# Minibinder design review: plasmid maintenance system killer protein

The target is the bacterial plasmid maintenance system killer protein.

Target sequence: MLVEFRSKKLEKCYREAKAASRAFGDVIGKKYIQRINIIKQTRNLDELQSLPGLRCHPLSGDRKGQYAVNLNGFYRLIFSLKDDVLEIVLIEEVSKHYGD

Starting binder sequence: GRNMTPAIRSGVPLMELLLEGYSDDYYDAVAVFRRLLDAYIAGASLAELERRYEAAKPRLSPADAEWGDELFEFMVGRFREAEAQ

Structure prediction before any mutation:
């Protein structure tokens, strides 16, 4: 799938491992980059949701229209679809919260 | 380009990314799947991969075996699809 970023900071964290490490720590920063590389290699959202361990799922309530992918037991990668037909992934944030 | 399209459809590059992405979480399972993937690239049949996975599985932790079962189903499905084309 095509991937875009909500902010220049999020894009820099994907392109530069040191920026990811400064923003999220070494472990989460590495997983941030690795999960985005996986998303880029997937054909569509249905395939991404079928991958073991990612736990890709839609969010509800105030986060309706957003999705989560597991980085580890405490951190998630939040994204939305910029274009539902082309399924362009827009990276929104790294979240510590399990609330959705 | 067009060179990336066959790689996306083959499933091998996606498998390599999944194994890299989970190597710290499921170390023993990832080691098994790296050998399975090498065997597949070298020409092993899907039936041979299943035999090798089932032989290795009893040595995996419950968590590694659970993730490994899901990954094996995904991998075989992708490779069957590629072989049908």

All structures and binding outcomes here are computed predictions, with no measured affinity behind them.

## Trial 1: F74R

The swap F74R, in helix 5 of the starting binder, is predicted to weaken binding greatly. F74 lies against target E47 and L51, whereas the arginine variant cannot be placed reliably, so its contacts are unknown. Arginine could in principle pair with E47, but it is probably a poor substitute for an aromatic ring beside the nonpolar L51. The starting design remains the current lead.

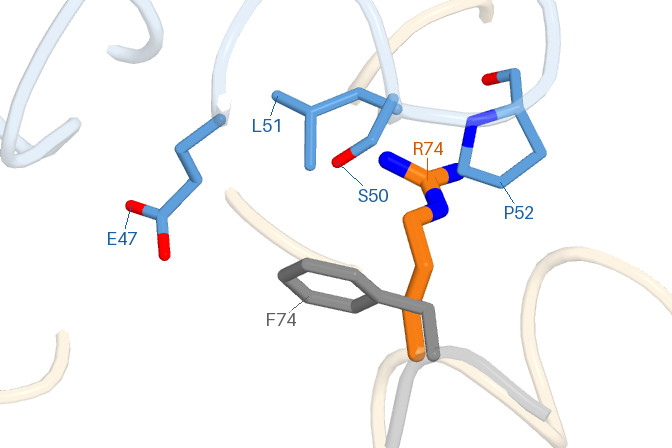
F74R overlaid on the earlier design's pose, with the old side chain in gray, the new one in orange and target E47, S50, L51 and P52 in blue. The close-ups each come from a single predicted structure, whose polar contacts are dashed; a bond that most other predictions lack is treated as absent in the text.

## Trial 2: Y22F

With Y22F in binder helix 2, predicted affinity rises sharply. Y22 rests against target R35, G53 and L54 and hydrogen-bonds to the backbone of G53 and L54. F22 keeps the same neighbours without the hydrogen bonding. A hydroxyl must shed water to enter an interface, and this one may cost more to bury than its bonds repay. Y22F is carried forward in the current lead.

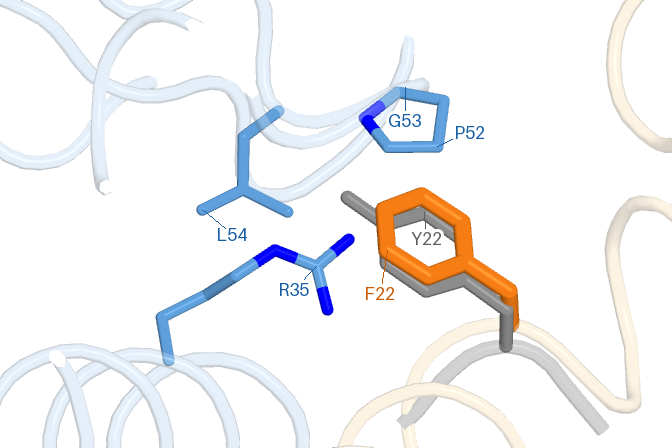
Y22F beside target R35, P52, G53 and L54.

## Trial 3: L14E

L14E puts an acid into binder helix 2, and predicted affinity falls steeply. L14 sits against target Q41 and T42, while E14 gives up that packing and lies near the negative target E47. Binder L17, F74 and R78 also lose their packing with target I38, E47 and R43, respectively, although binder E20 gains contact with target Q34. Charge repulsion and the missing nonpolar side chain likely unsettle the wider interface. The current lead keeps L14.

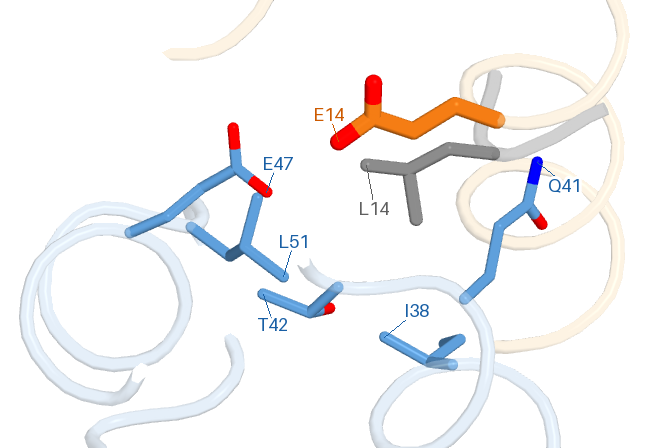
L14E with target I38, Q41, T42, E47 and L51.

## Trial 4: F74Y

Adding a hydroxyl through F74Y leaves predicted affinity about the same. Y74 retains the ring's contacts with target E47 and L51 and adds a hydrogen bond to E47, while binder L14 gains contact with target L51. Set against the arginine result, this suggests that the ring matters and the extra bond adds little. The swap is not kept.

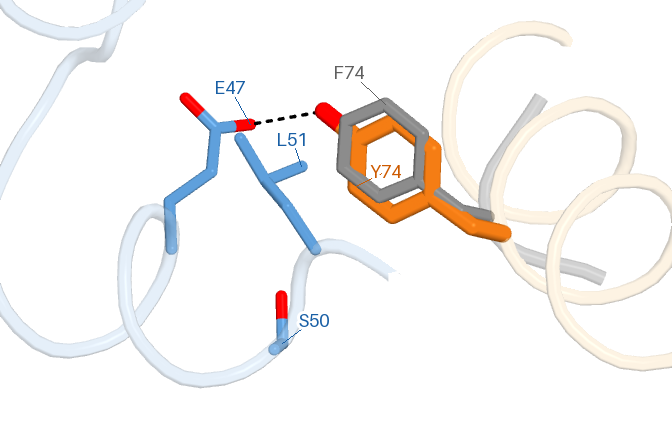
F74Y next to target E47, S50 and L51.

## Trial 5: E70Y

E70Y, in binder helix 5, brings a large decrease in predicted affinity. E70 leans against target P52, but the tyrosine variant gives no dependable bound structure to compare. The bulky ring may not fit, or the charge may be useful, and the contacts cannot settle which. E70 stays.

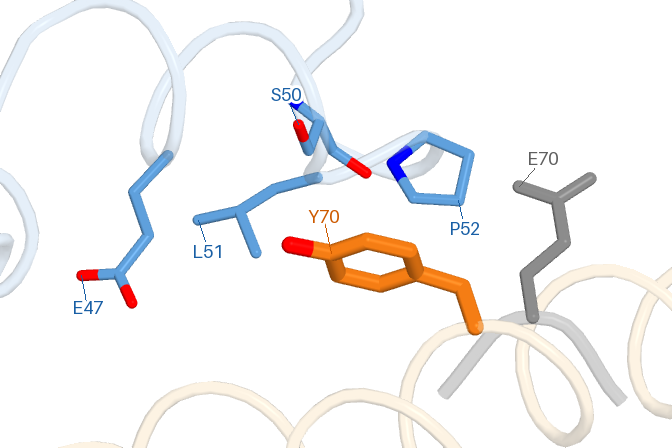
E70Y with target E47, S50, L51 and P52.

## Trial 6: E20Q

Removing a charge from binder helix 2 with E20Q has no clear effect on predicted affinity. Glutamate and glutamine both only graze target Q34, so the charge appears to do little here. The current lead is unchanged.

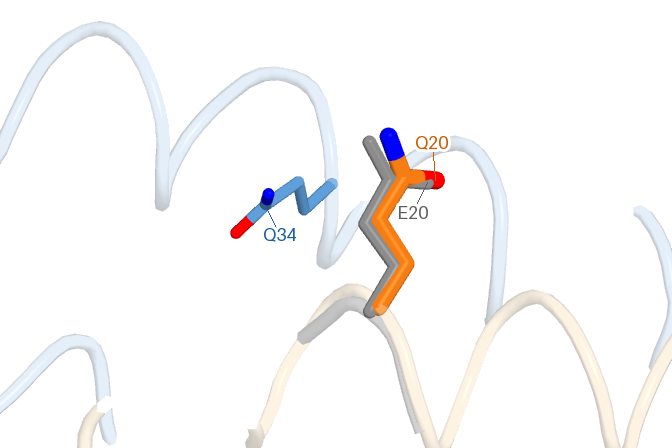
E20Q near target Q34.

## Trial 7: A63E

After A63E in binder helix 5, predicted affinity holds steady. Neither residue makes lasting contact with the target, which probably explains why the added size and charge are tolerated. The current lead retains A63.

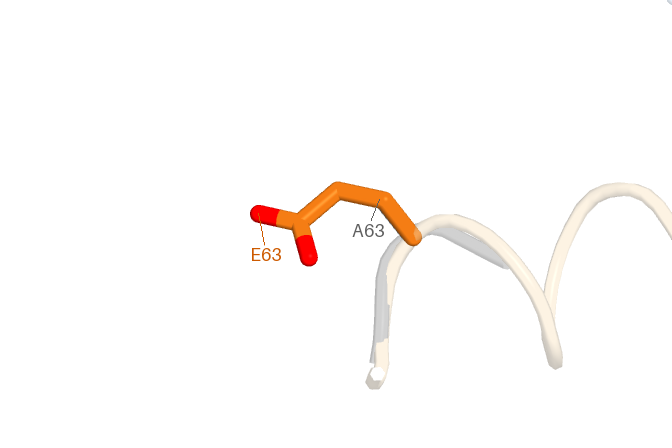
A63E, with no target residue close enough to draw.

## Trial 8: F74N

F74N replaces the binder's ring with a small amide and is predicted to weaken binding severely. N74 touches target P52 in place of E47 and L51. Further along helix 5, binder R78 stops packing against target R43, and binder E81 loses its salt bridge to that residue, although binder L14 gains contact with target L51. Taken with arginine and tyrosine, this points to a need for an aromatic ring at position 74, perhaps also to seat the end of the helix. F74 stays.

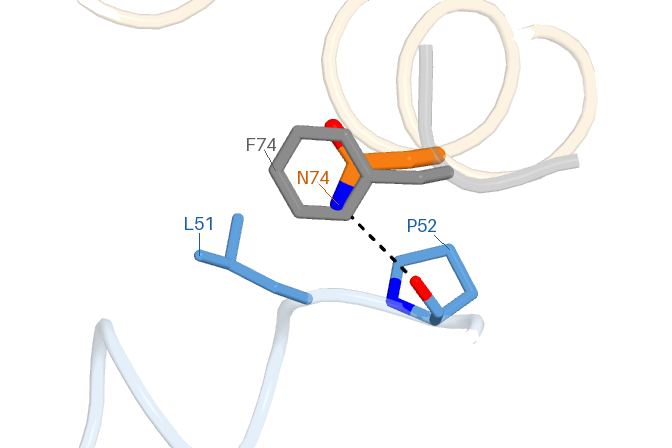
F74N with target L51 and P52, the old binder overlaid on the new pose.

## Trial 9: L17A

Trimming a side chain in binder helix 2 with L17A is predicted to strengthen binding. L17 touches target N37, I38 and Q41, whereas A17 reaches only I38. New contacts appear nearby: binder P13 meets target Q41, binder L14 meets target E47, and binder E20 forms a backbone hydrogen bond with target Q34. The smaller, helix-friendly alanine plausibly lets helix 2 settle more snugly against the target's helix. L17A joins Y22F in the current lead.

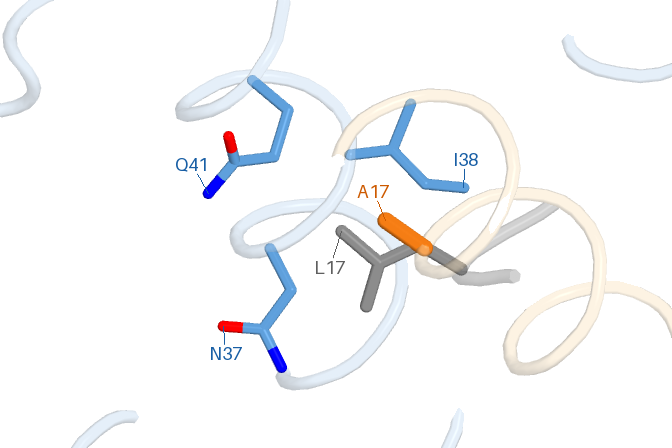
L17A facing target N37, I38 and Q41.

## Trial 10: R78E

When R78E reverses a charge in binder helix 5, predicted affinity decreases. R78 forms a salt bridge with target E47 and lies against target R43 despite their shared positive charge. E78 instead bridges to R43 and sits near the like-charged E47, and binder P13 loses contact with target Q41. The exchange may be unequal because binder E81 already pairs with R43 and the shorter glutamate lacks arginine's packing. R78 is retained.

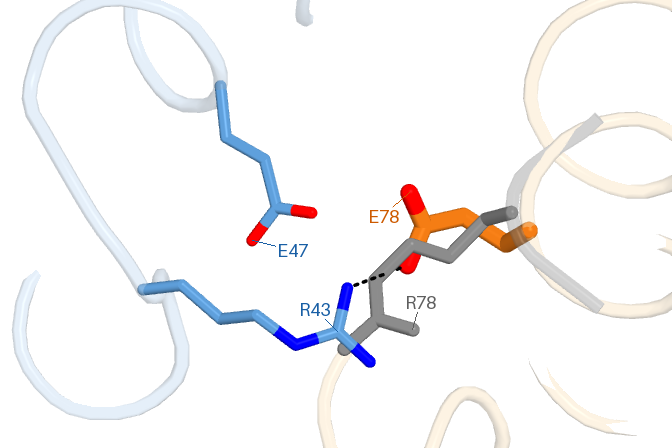
R78E with target R43 and E47.

## Trial 11: W67F

W67F, in binder helix 5, makes little difference to predicted affinity. W67 covers target P52 and hydrogen-bonds to its backbone, while F67 keeps only the nonpolar contact. Around that proline, binder F74 gains contact and binder E70 loses it. A smaller ring seems sufficient and the hydrogen bond dispensable. The current lead keeps W67.

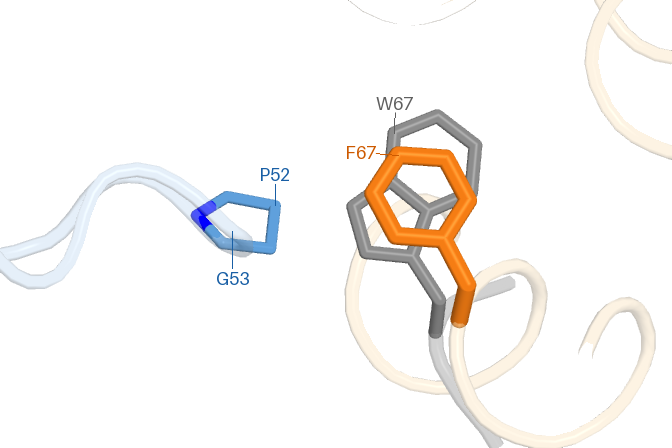
W67F beside target P52 and G53.

## Trial 12: G11A

The swap G11A adds a methyl group in a binder loop, and predicted affinity stays level. Neither residue engages the target consistently, and the loop appears to accommodate the less flexible alanine. The swap is not carried forward.

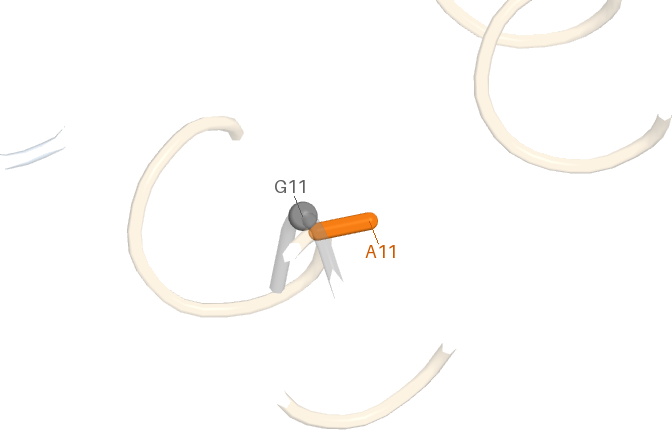
G11A, with no target residue near enough to show.

## Trial 13: G1N

At the binder's N-terminus, G1N leaves predicted affinity essentially unchanged. G1 just brushes target L86, and N1 makes similarly faint contact with target R43. This end of the chain probably contributes little either way, and G1 stays.

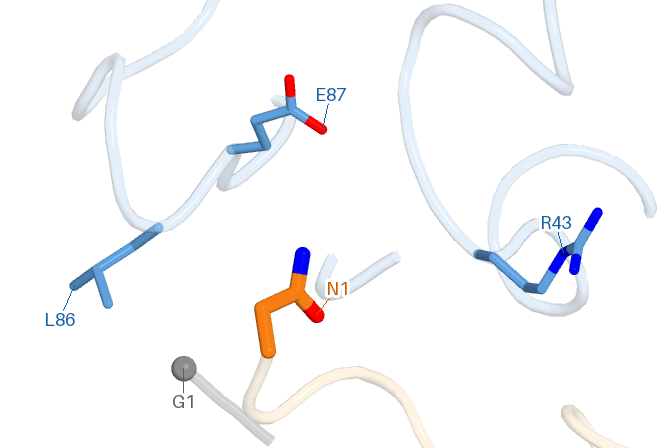
G1N with target R43, L86 and E87, the old binder overlaid on the new pose.

## Trial 14: M4D

With M4D in the binder's opening loop, predicted affinity is much as before. M4 rests against target R43, while D4 has no persistent target contact despite carrying the opposite charge to that arginine. The methionine contact therefore looks expendable. The current lead does not change.

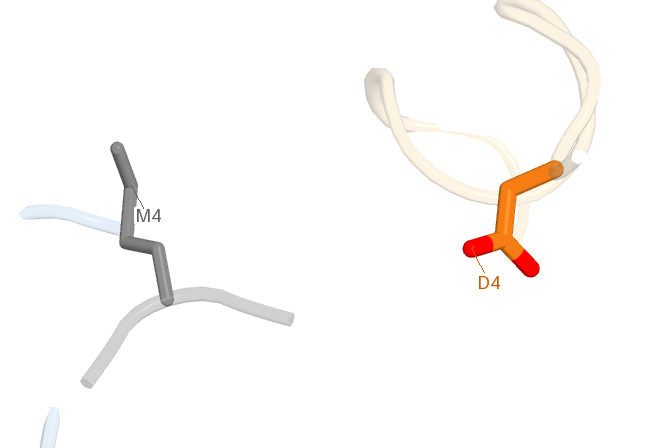
M4D, the old binder overlaid on the new pose, with no target residue close enough to draw.

## Trial 15: L18I

L18I moves a side-chain branch in binder helix 2 without appreciably shifting predicted affinity. Leucine and isoleucine both nestle against target I38 and L51, suggesting that this nonpolar patch accepts either shape. L18 is kept.

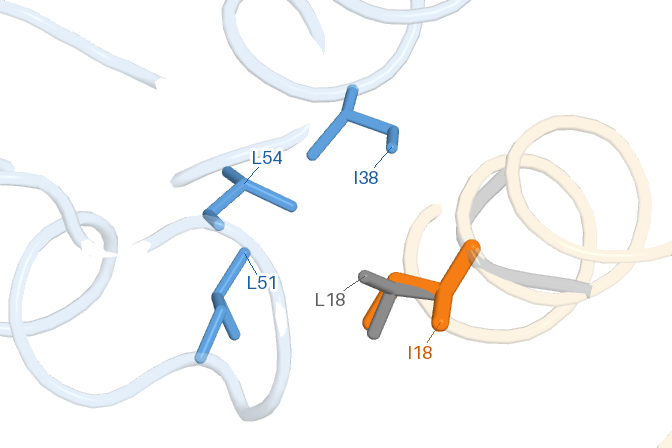
L18I with target I38, L51 and L54.

## Trial 16: L18M

Methionine at the same position, L18M, gives a predicted affinity comparable to that of the current lead. M18 preserves the contacts with target I38 and L51 and also reaches P52. Nonpolar character seems to matter more than exact shape or reach, although no polar residue is tested here. The swap is set aside.

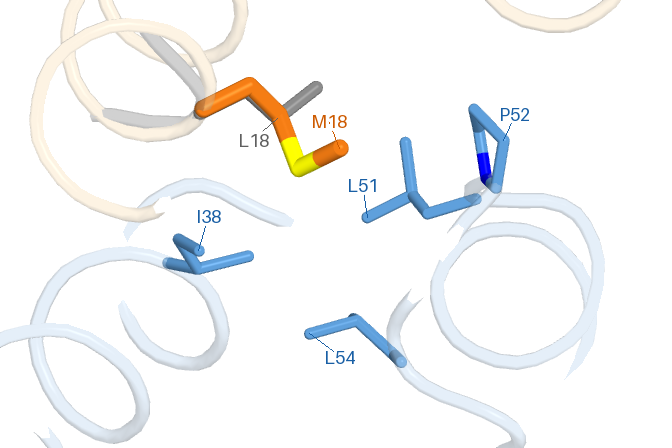
L18M among target I38, L51, P52 and L54.

## Trial 17: L71M

L71M, in binder helix 5, is predicted neither to strengthen nor to weaken binding noticeably. Both side chains contact target P52. Binder F74 gains contact with that proline, while binder W67 loses its hydrogen bond to the proline's backbone, again suggesting that this bond is optional. The current lead retains L71.

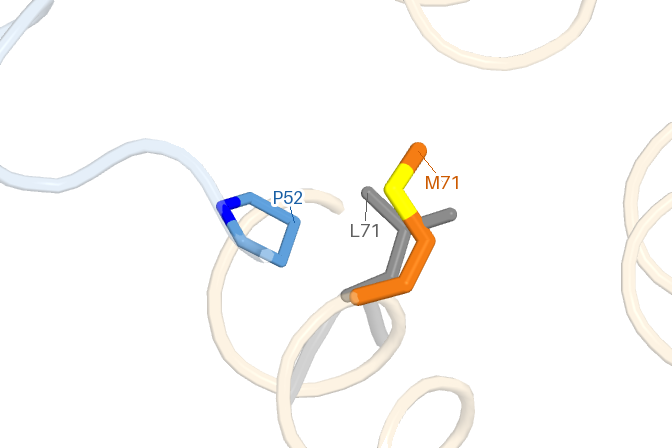
L71M next to target P52.

## Trial 18: E20R

Reversing a charge in binder helix 2 with E20R leaves predicted affinity about where it is. R20 keeps the backbone hydrogen bond that E20 makes with target Q34. Along with the earlier glutamine result, this suggests that side-chain charge matters little at this position. E20 stays.

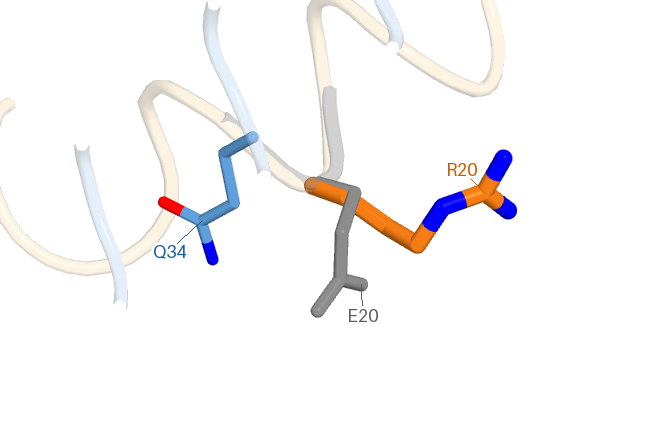
E20R near target Q34.

## The final design and what the target wants

The best design overall is L17A/Y22F, whose predicted affinity is far higher than that of the starting binder and whose interface is modelled with confidence.

Final binder sequence: GRNMTPAIRSGVPLMEALLEGFSDDYYDAVAVFRRLLDAYIAGASLAELERRYEAAKPRLSPADAEWGDELFEFMVGRFREAEAQ

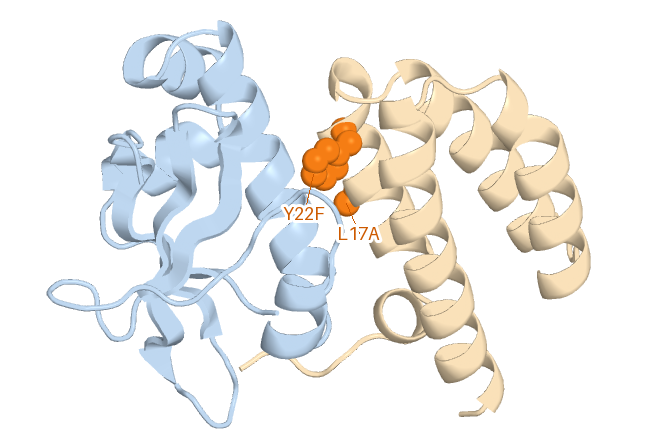
The final complex, with the target in pale blue, the binder in pale orange and the side chains changed by L17A/Y22F as orange spheres.

Along binder helix 2, the predictions favor nonpolar side chains sized to their sites. L14 lies against target Q41, T42, E47 and L51, a setting that suits glutamate poorly. Position 17 does better with alanine than leucine opposite target I38, while position 18 accepts leucine, isoleucine or methionine over target I38 and L51. Position 22 prefers phenylalanine to tyrosine beside target R35, G53 and L54. Binder G21 makes backbone hydrogen bonds with target K31 and R35, and binder D24 and D25 pair with target K30 and K31, though no swap tests these positions.

Along binder helix 5, the predictions favor an aromatic ring at position 74 against target E47 and L51. Around target P52, they support tryptophan or phenylalanine at binder position 67, glutamate at 70, and leucine or methionine at 71. Binder R78 pairs with target E47, and the untested binder E81 pairs with target R43. The swaps tried at binder positions 1, 4, 11, 20 and 63 make little difference.

The predictions argue against acids at binder positions 14 and 78, both near target E47, against tyrosine at 70, and against removing the ring at 74. Overall, they favor well-fitted nonpolar packing over additional side-chain hydrogen bonds.